User: The target is glucosamine 6-phosphate N-acetyltransferase from a flowering plant.

Target sequence: MAPSRTPSLAVPAGLEGGKDERSDTMPVDGEEDDLLLPLRRLEISDNAKGFVELLSQLSPATSPLSDADFLARFTDLSALGDDHLIVVAEDQRSGRIVATGSVFLERKFLRGGSKVGHIEDVVVDTAARGQHLGQRVVRYLADHAKAAGCYKVILDCTPDLRSFYEKCGFTEKNIQMALYF

Starting minibinder: MSDPNESPIERALRALSDYLNALAAAGRIAEAEEFLRSAEPMARRALRREGLDPRSYDFAGFVAELIDRR

In silico complex, binder last:
């Protein structure tokens, strides 16, 4: 289908929390676990929670989808079931969607009918820093692809995001080729 | 299959109907009912934003048909 293209991963500057390794090891830090935003599948009602506006950070020159166009596309994508997963994080205090990402599962004839996951459209709002949401989204999507039988997950990113994806376990492999119409 | 004269909401409602019928045909009636109930508020809002009367689509009747197919 349309496997390979992801122009950019619009990860706001605050994505890299910067404090990954500090060891916080101890003690009753269950409060921090209680503050982690859960990841869940996109729902139709998320259109009213700023989902399309968050996505527009990936392509600022384009207008957000109308309600009717969102409904049509959400419905088309729902027919793909687990072959196209979109996850979101909702900030419970504001009621707004502050992170999202998607993965599409490409069925192949190679490797005995195996699959490859393609991660697309990862974006985290700058207001959601301090929770490693970008890494959590990417890992959630990769885990879904692995559980569904994919033998790898791939994506494309700009050079400035290379280290972010390396922290998520990715390794640089190839270059993206694009033909625009 | 896109009709150049089809409005965005007409396209959306056709997609919704096609998907719900596919779920029902696959025996996934409860899932179809839940999807329709979750989509209805947005569909009504989209109809109003395009200047149409939300009563032009009988959401309650379609839910009833899905239930009767169980």
């Amino acid at each position: 289908m349309a496997p390979s293209r992801t122009p950019s991963l619009a990860v706001p500057a605050g994505l890299e929390g910067g404090k990954d390794e500090r060891s916080d090891t101890m003690p009753v830090d269950g409060e921090e676990d209680d503050l982690l935003l859960p990841l869940r599948r996109l729902e139709i009602s998320d259109n009213a929670k700023g989902f399309v506006e968050l996505l527009s950070q990936l392509s600022p020159a384009t207008s957000p989808l109308s309600d009717a166009d969102f409904l049509a596309r959400f419905t088309d994508l729902s027919a793909l079931g687990d072959d196209h997963l979109i996850v979101v994080a909702e900030d419970q205090r504001s009621g707004r969607i502050v992170a999202t990402g998607s993965v599409f599962l490409e069925r192949k004839f190679l490797r005995g009918g195996s699959k490859v996951g393609h991660i697309e459209d990862v974006v985290v709002d700058t207001a959601a820093r301090g929770q490693h949401l970008g890494q959590r989204v990417v890992r959630y999507l990769a885990d879904h692809a692995k559980a569904a039988g994919c033998y790898k997950v791939i994506l494309d990113c700009t050079p400035d995001l290379r280290s972010f994806y390396e922290k998520c376990g990715f390794t640089e492999k190839n270059i993206q080729m694009a033909l625009y119409f | 299959m896109s009709d150049p004269n089809e409005s965005p909401i007409e396209r959306a409602l056709r997609a919704l109907s096609d998907y719900l019928n596919a779920l029902a045909a696959a025996g996934r009636i409860a899932e179809a009912e839940e999807f329709l109930r979750s989509a209805e508020p947005m569909a009504r809002r989209a109809l109003r934003r395009e200047g149409l009367d939300p009563r032009s689509y009988d959401f309650a009747g379609f839910v009833a048909e899905l239930i009767d197919r169980r």

All structures and outcomes here come from computer prediction, with nothing measured in the lab.

Compare the variant with M to I at binder position 42 against the starting design: which is predicted to bind more tightly?

Model: The variant, which becomes the running best. From the binder's second helix, I42 touches target I44, N47, D67, F70 and L71, just as M42 does, though the pose shifts. A stiffer, branched side chain may settle well on this partly hydrophobic patch, but the contacts alone don't explain the gain.

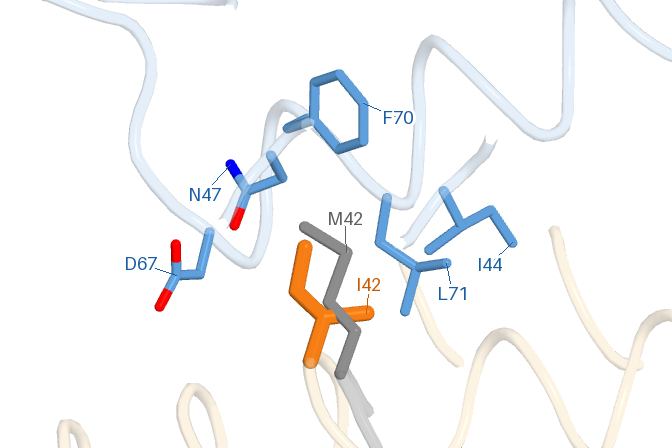
M to I at position 42 beside target I44, N47, D67, F70 and L71, with the old side chain gray, the new one orange and target residues blue. Dashes in these pictures mark polar contacts in a single prediction; the text counts only contacts that most of the models share.

User: True or false: with A to L at position 46, predicted binding about equals that of the running best.

Model: False; it is far weaker. L46, in the second helix, meets target D67 and A68 as alanine does. However, binder I9 loses target A68 and binder A12 loses target A72, while binder A15 picks up target A72 and T75. The extra bulk probably nudges the helices out of place.

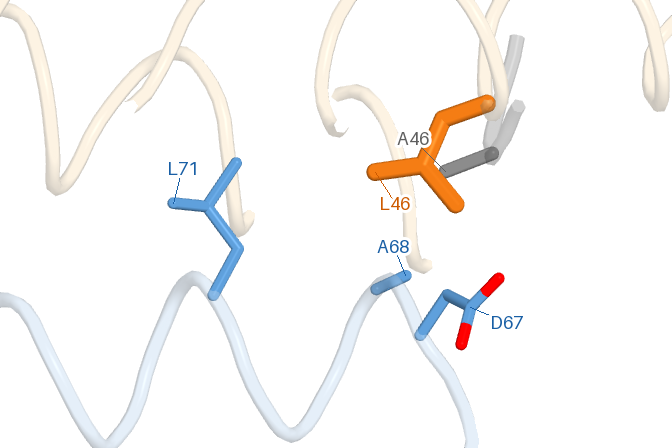
A to L at position 46, with target D67, A68 and L71.

User: Say whether R to V at position 11 raises predicted binding.

Model: It doesn't; predicted binding is about flat, so R11 stays. This first-helix arginine forms a salt bridge with target D69, whereas valine makes no lasting contact. The bridge apparently adds little.

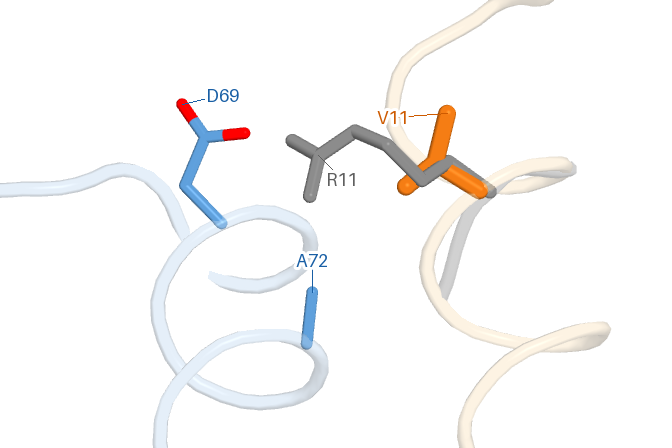
R to V at position 11, with target D69 and A72.

User: Does I in place of A at position 12 weaken or strengthen the modelled association?

Model: It weakens it greatly in the model. A12, in the first helix, nestles against target A68, L71 and A72. Isoleucine loses A72, and binder I9 comes off target A68. New contacts from binder A15 and A39 don't compensate, which suggests the helix needs a small residue here to lie close.

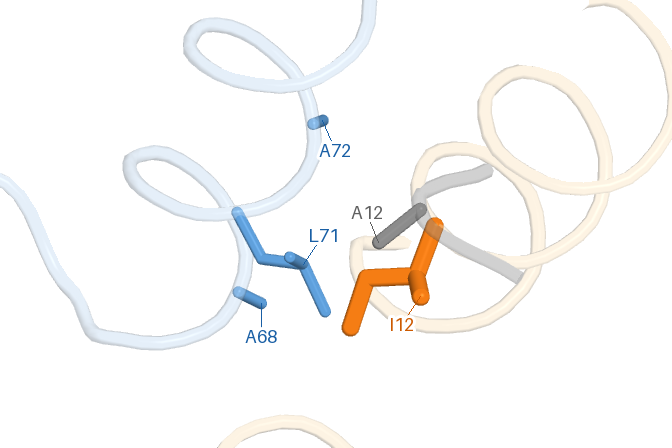
A to I at position 12, with target A68, L71 and A72.

User: Which is predicted to bind more tightly, the running best or a variant with A to F at position 39?

Model: The running best. A39, in the second helix, only grazes target I44 and L71, and phenylalanine rests against both. But binder A12 loses target A68, binder F35 loses target I44, and binder I42 loses target F70. The ring seems to make its contacts by displacing its neighbours.

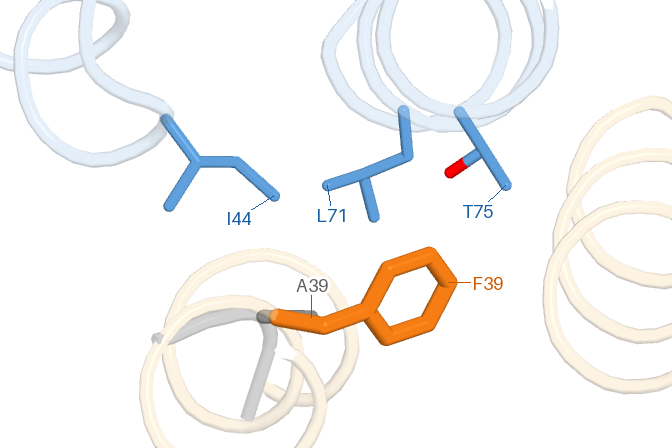
A to F at position 39, with target I44, L71 and T75.

User: Claim: A to V at position 12 leaves predicted binding about equal. True or false?

Model: False; the variant is predicted to bind far worse. Valine keeps target L71 and A72 but loses A68, as does binder I9, despite added contacts from binder R11, A15 and A39. Like isoleucine, valine branches near the backbone, so it may be both too bulky for this spot and less comfortable in a helix.

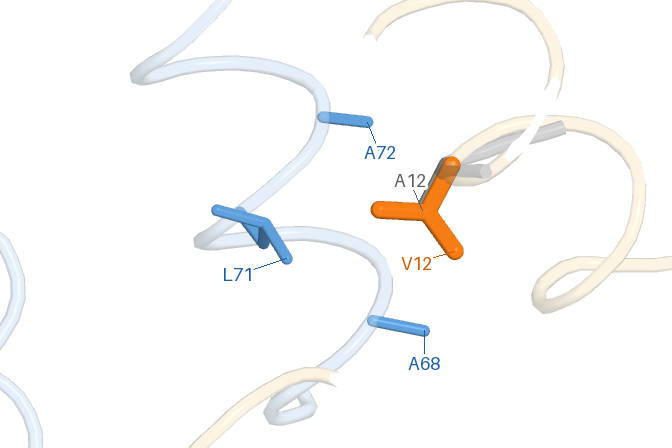
A to V at position 12, with target A68, L71 and A72.

User: Does Y to N at position 19 raise predicted binding?

Model: No, it lowers it. Y19, in the first helix, lies across target T75, S78 and A79, while asparagine reaches only T75. Binder A15 also gains target T75, but a short amide probably cannot replace the ring's broad surface.

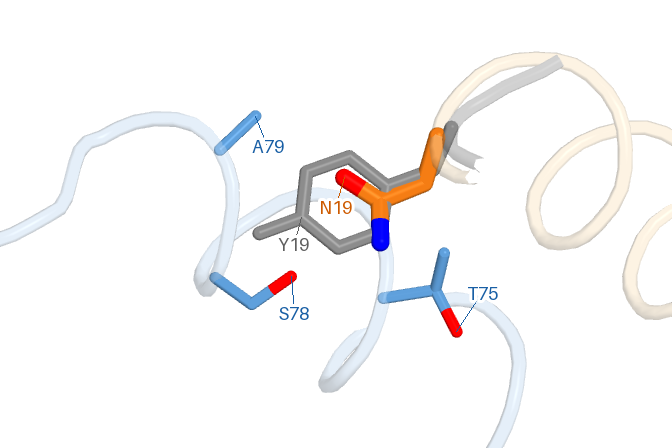
Y to N at position 19, with target T75, S78 and A79.

User: Is I to W at position 42 expected to weaken or strengthen the association?

Model: Neither, in the prediction, so I42 stays. Tryptophan keeps target I44, but trades N47, D67, F70 and L71 for S45 and A48. Binder F35 loses target I44, and binder A15 gains target T75. The large ring appears to find an alternative resting place that serves about as well.

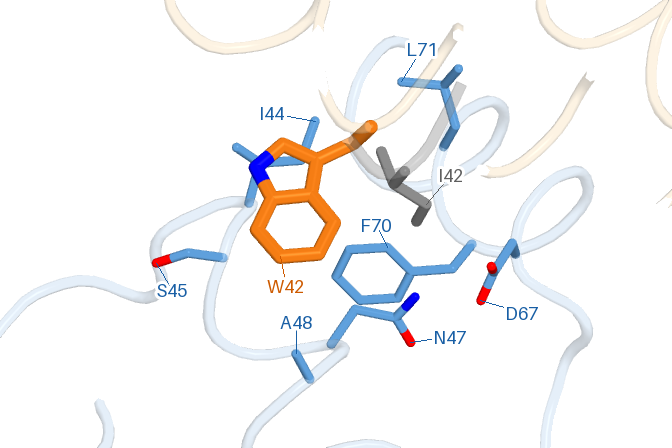
I to W at position 42, with target I44, S45, N47, A48, D67, F70 and L71.

User: Compare F to A at position 35 with the running best: which has the tighter predicted binding?

Model: The running best, by a wide margin. F35, in the second helix, covers target I44, F74, T75 and S78; alanine merely brushes I44. Binder Y19 also loses target A79, and binder I42 loses target F70. Binder L16, S38 and A39 make new contacts, but the buried ring looks like an anchor they cannot replace.

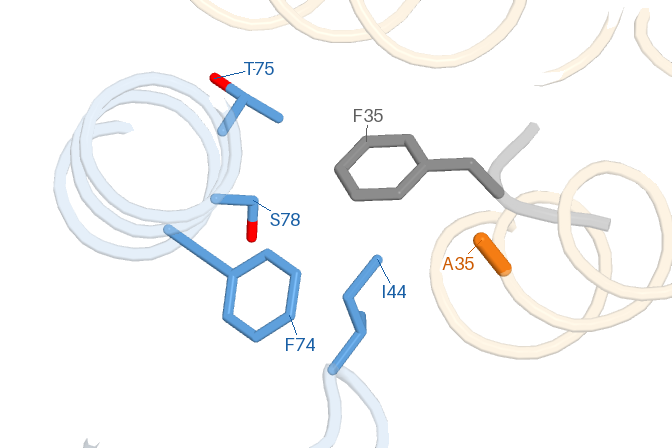
F to A at position 35, with target I44, F74, T75 and S78.

User: True or false: the variant with I to V at position 9 and the running best should bind about equally.

Model: True, as predicted, and I9 is kept. This first-helix isoleucine leans on target A68, which the shorter valine hardly reaches, while binder R45 adds packing against target D67. The A68 contact seems to matter little by itself, so its loss probably doesn't account for the earlier drops at positions 12 and 46.

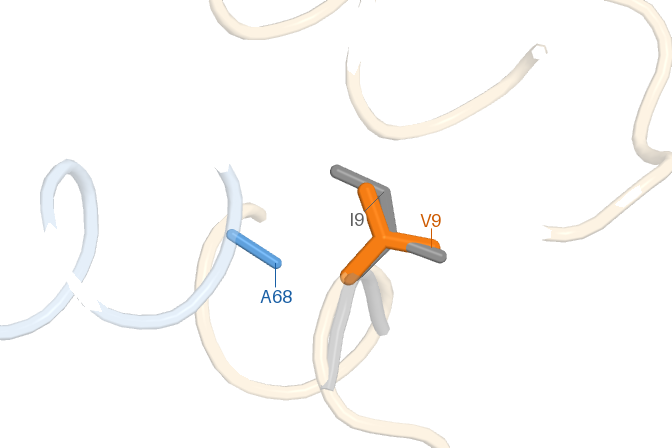
I to V at position 9, with target A68.

User: Say whether R to F at position 45 improves predicted binding.

Model: It doesn't; predicted binding falls sharply. R45, in the second helix, forms a hydrogen bond with target N47 and a salt bridge with target D67. Phenylalanine only lies against D67, with neither a charge nor a hydrogen-bond donor to offer, which likely explains the drop.

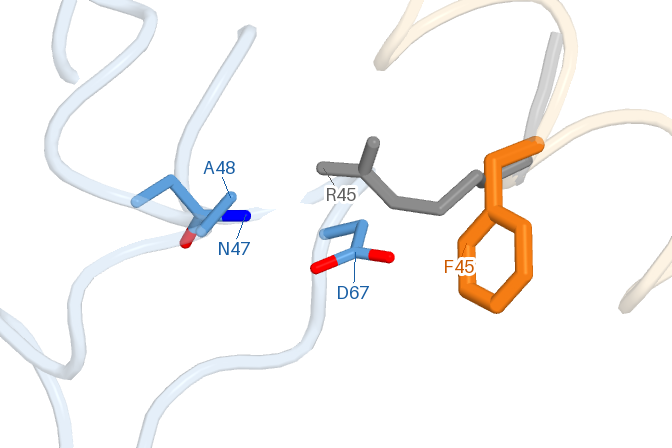
R to F at position 45, with target N47, A48 and D67.

User: Does R to Y at position 45 strengthen or weaken the computed association?

Model: It weakens it greatly in the prediction. Tyrosine also just rests on target D67, and its hydroxyl restores no bond to target N47, although binder A15 gains target T75. Both aromatic variants suggest that this site wants arginine's charge and hydrogen bonding.

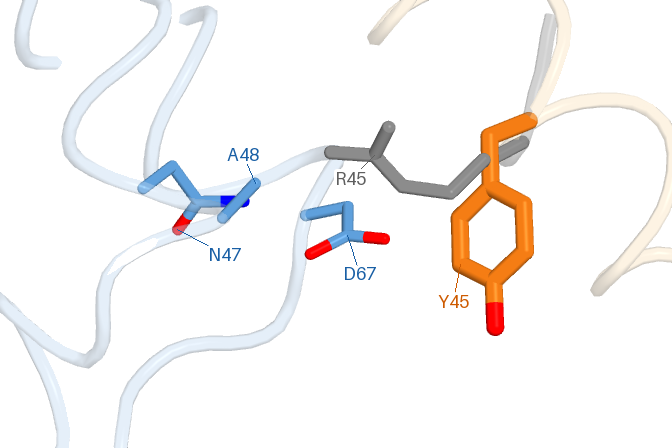
R to Y at position 45, with target N47, A48 and D67.

User: Between Y to Q at position 19 and the running best, which is predicted to bind more tightly?

Model: The running best, by far. Glutamine touches target T75 and A79 and hydrogen-bonds to target S78, but loses tyrosine's packing on S78; binder A15 again gains target T75. Both amides point to the ring's value, though the contacts don't explain why glutamine fares worse than asparagine.

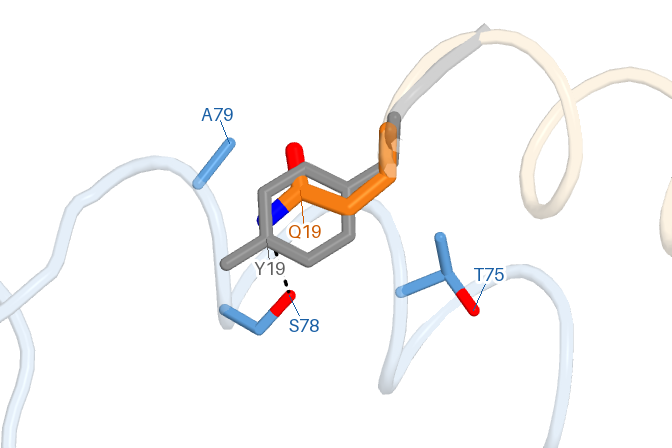
Y to Q at position 19, with target T75, S78 and A79.

User: Claim: V to M at position 63 makes about no difference to predicted binding. True or false?

Model: False; the variant is predicted to bind better and becomes the running best, keeping I42. Position 63 is in the binder's third helix, and neither residue has a stable contact with the target, so the interface offers no explanation. Methionine might improve the binder's own packing or helix stability, but that is conjecture.

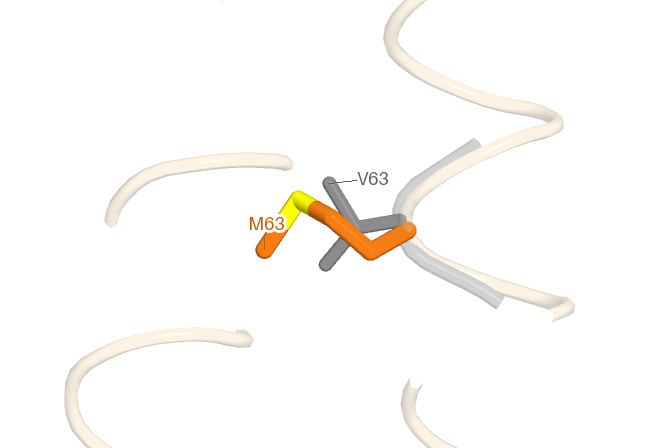
V to M at position 63, with no target residue near enough to draw.

User: Does A to R at position 46 raise predicted binding?

Model: No, it lowers it greatly. A46 sits against target D67 and A68, but the arginine variant has no reliable pose from which to read contacts. A positive charge might seem suited to D67, yet this result and the leucine one both suggest too little room for a large side chain.

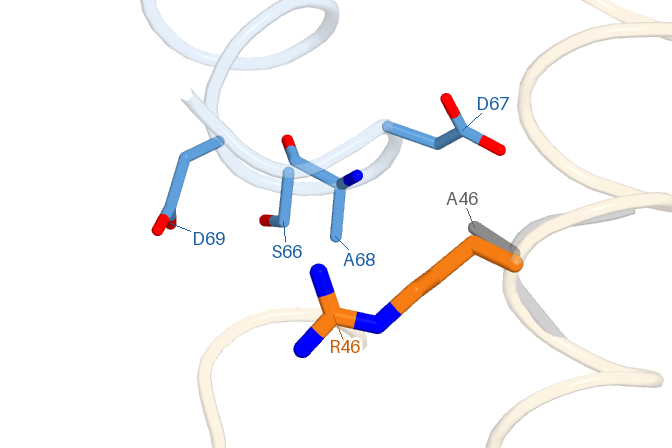
A to R at position 46, laid onto the earlier design's pose, with target S66, D67, A68 and D69.

User: Which design is best overall, and what does this target want from a binder?

Model: The best carries two mutations, M to I at position 42 and V to M at position 63. It is predicted to bind better than the start, with a confidently modelled interface.

Final sequence: MSDPNESPIERALRALSDYLNALAAAGRIAEAEEFLRSAEPIARRALRREGLDPRSYDFAGFMAELIDRR

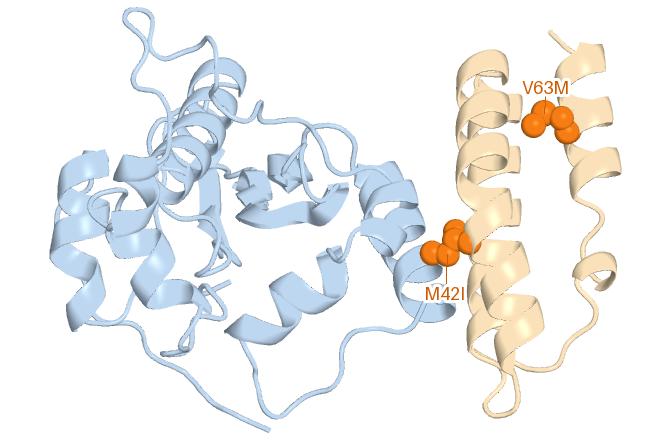
The whole final complex, with the target pale blue, the binder pale orange and side chains that differ from the start as orange spheres.

The predictions favor two binder helices lying against the target's helical surface, held by aromatic rings and a charged anchor. They favor F35 over target I44, F74, T75 and S78, Y19 across target T75, S78 and A79, and R45 bonded to target N47 and D67. Binder position 42 suits a hydrophobic residue near target I44, with isoleucine ahead of methionine and tryptophan about level with isoleucine. Away from the interface, methionine is preferred to valine at binder position 63.

They also favor small alanines at binder positions 12 and 46, which flank target A68, and alanine over phenylalanine at 39. Binder positions 9 and 11 each tolerate valine. The changes to avoid, by these predictions, are adding bulk at the close-fitting alanines, removing the rings at 19 or 35, and exchanging R45 for an aromatic residue.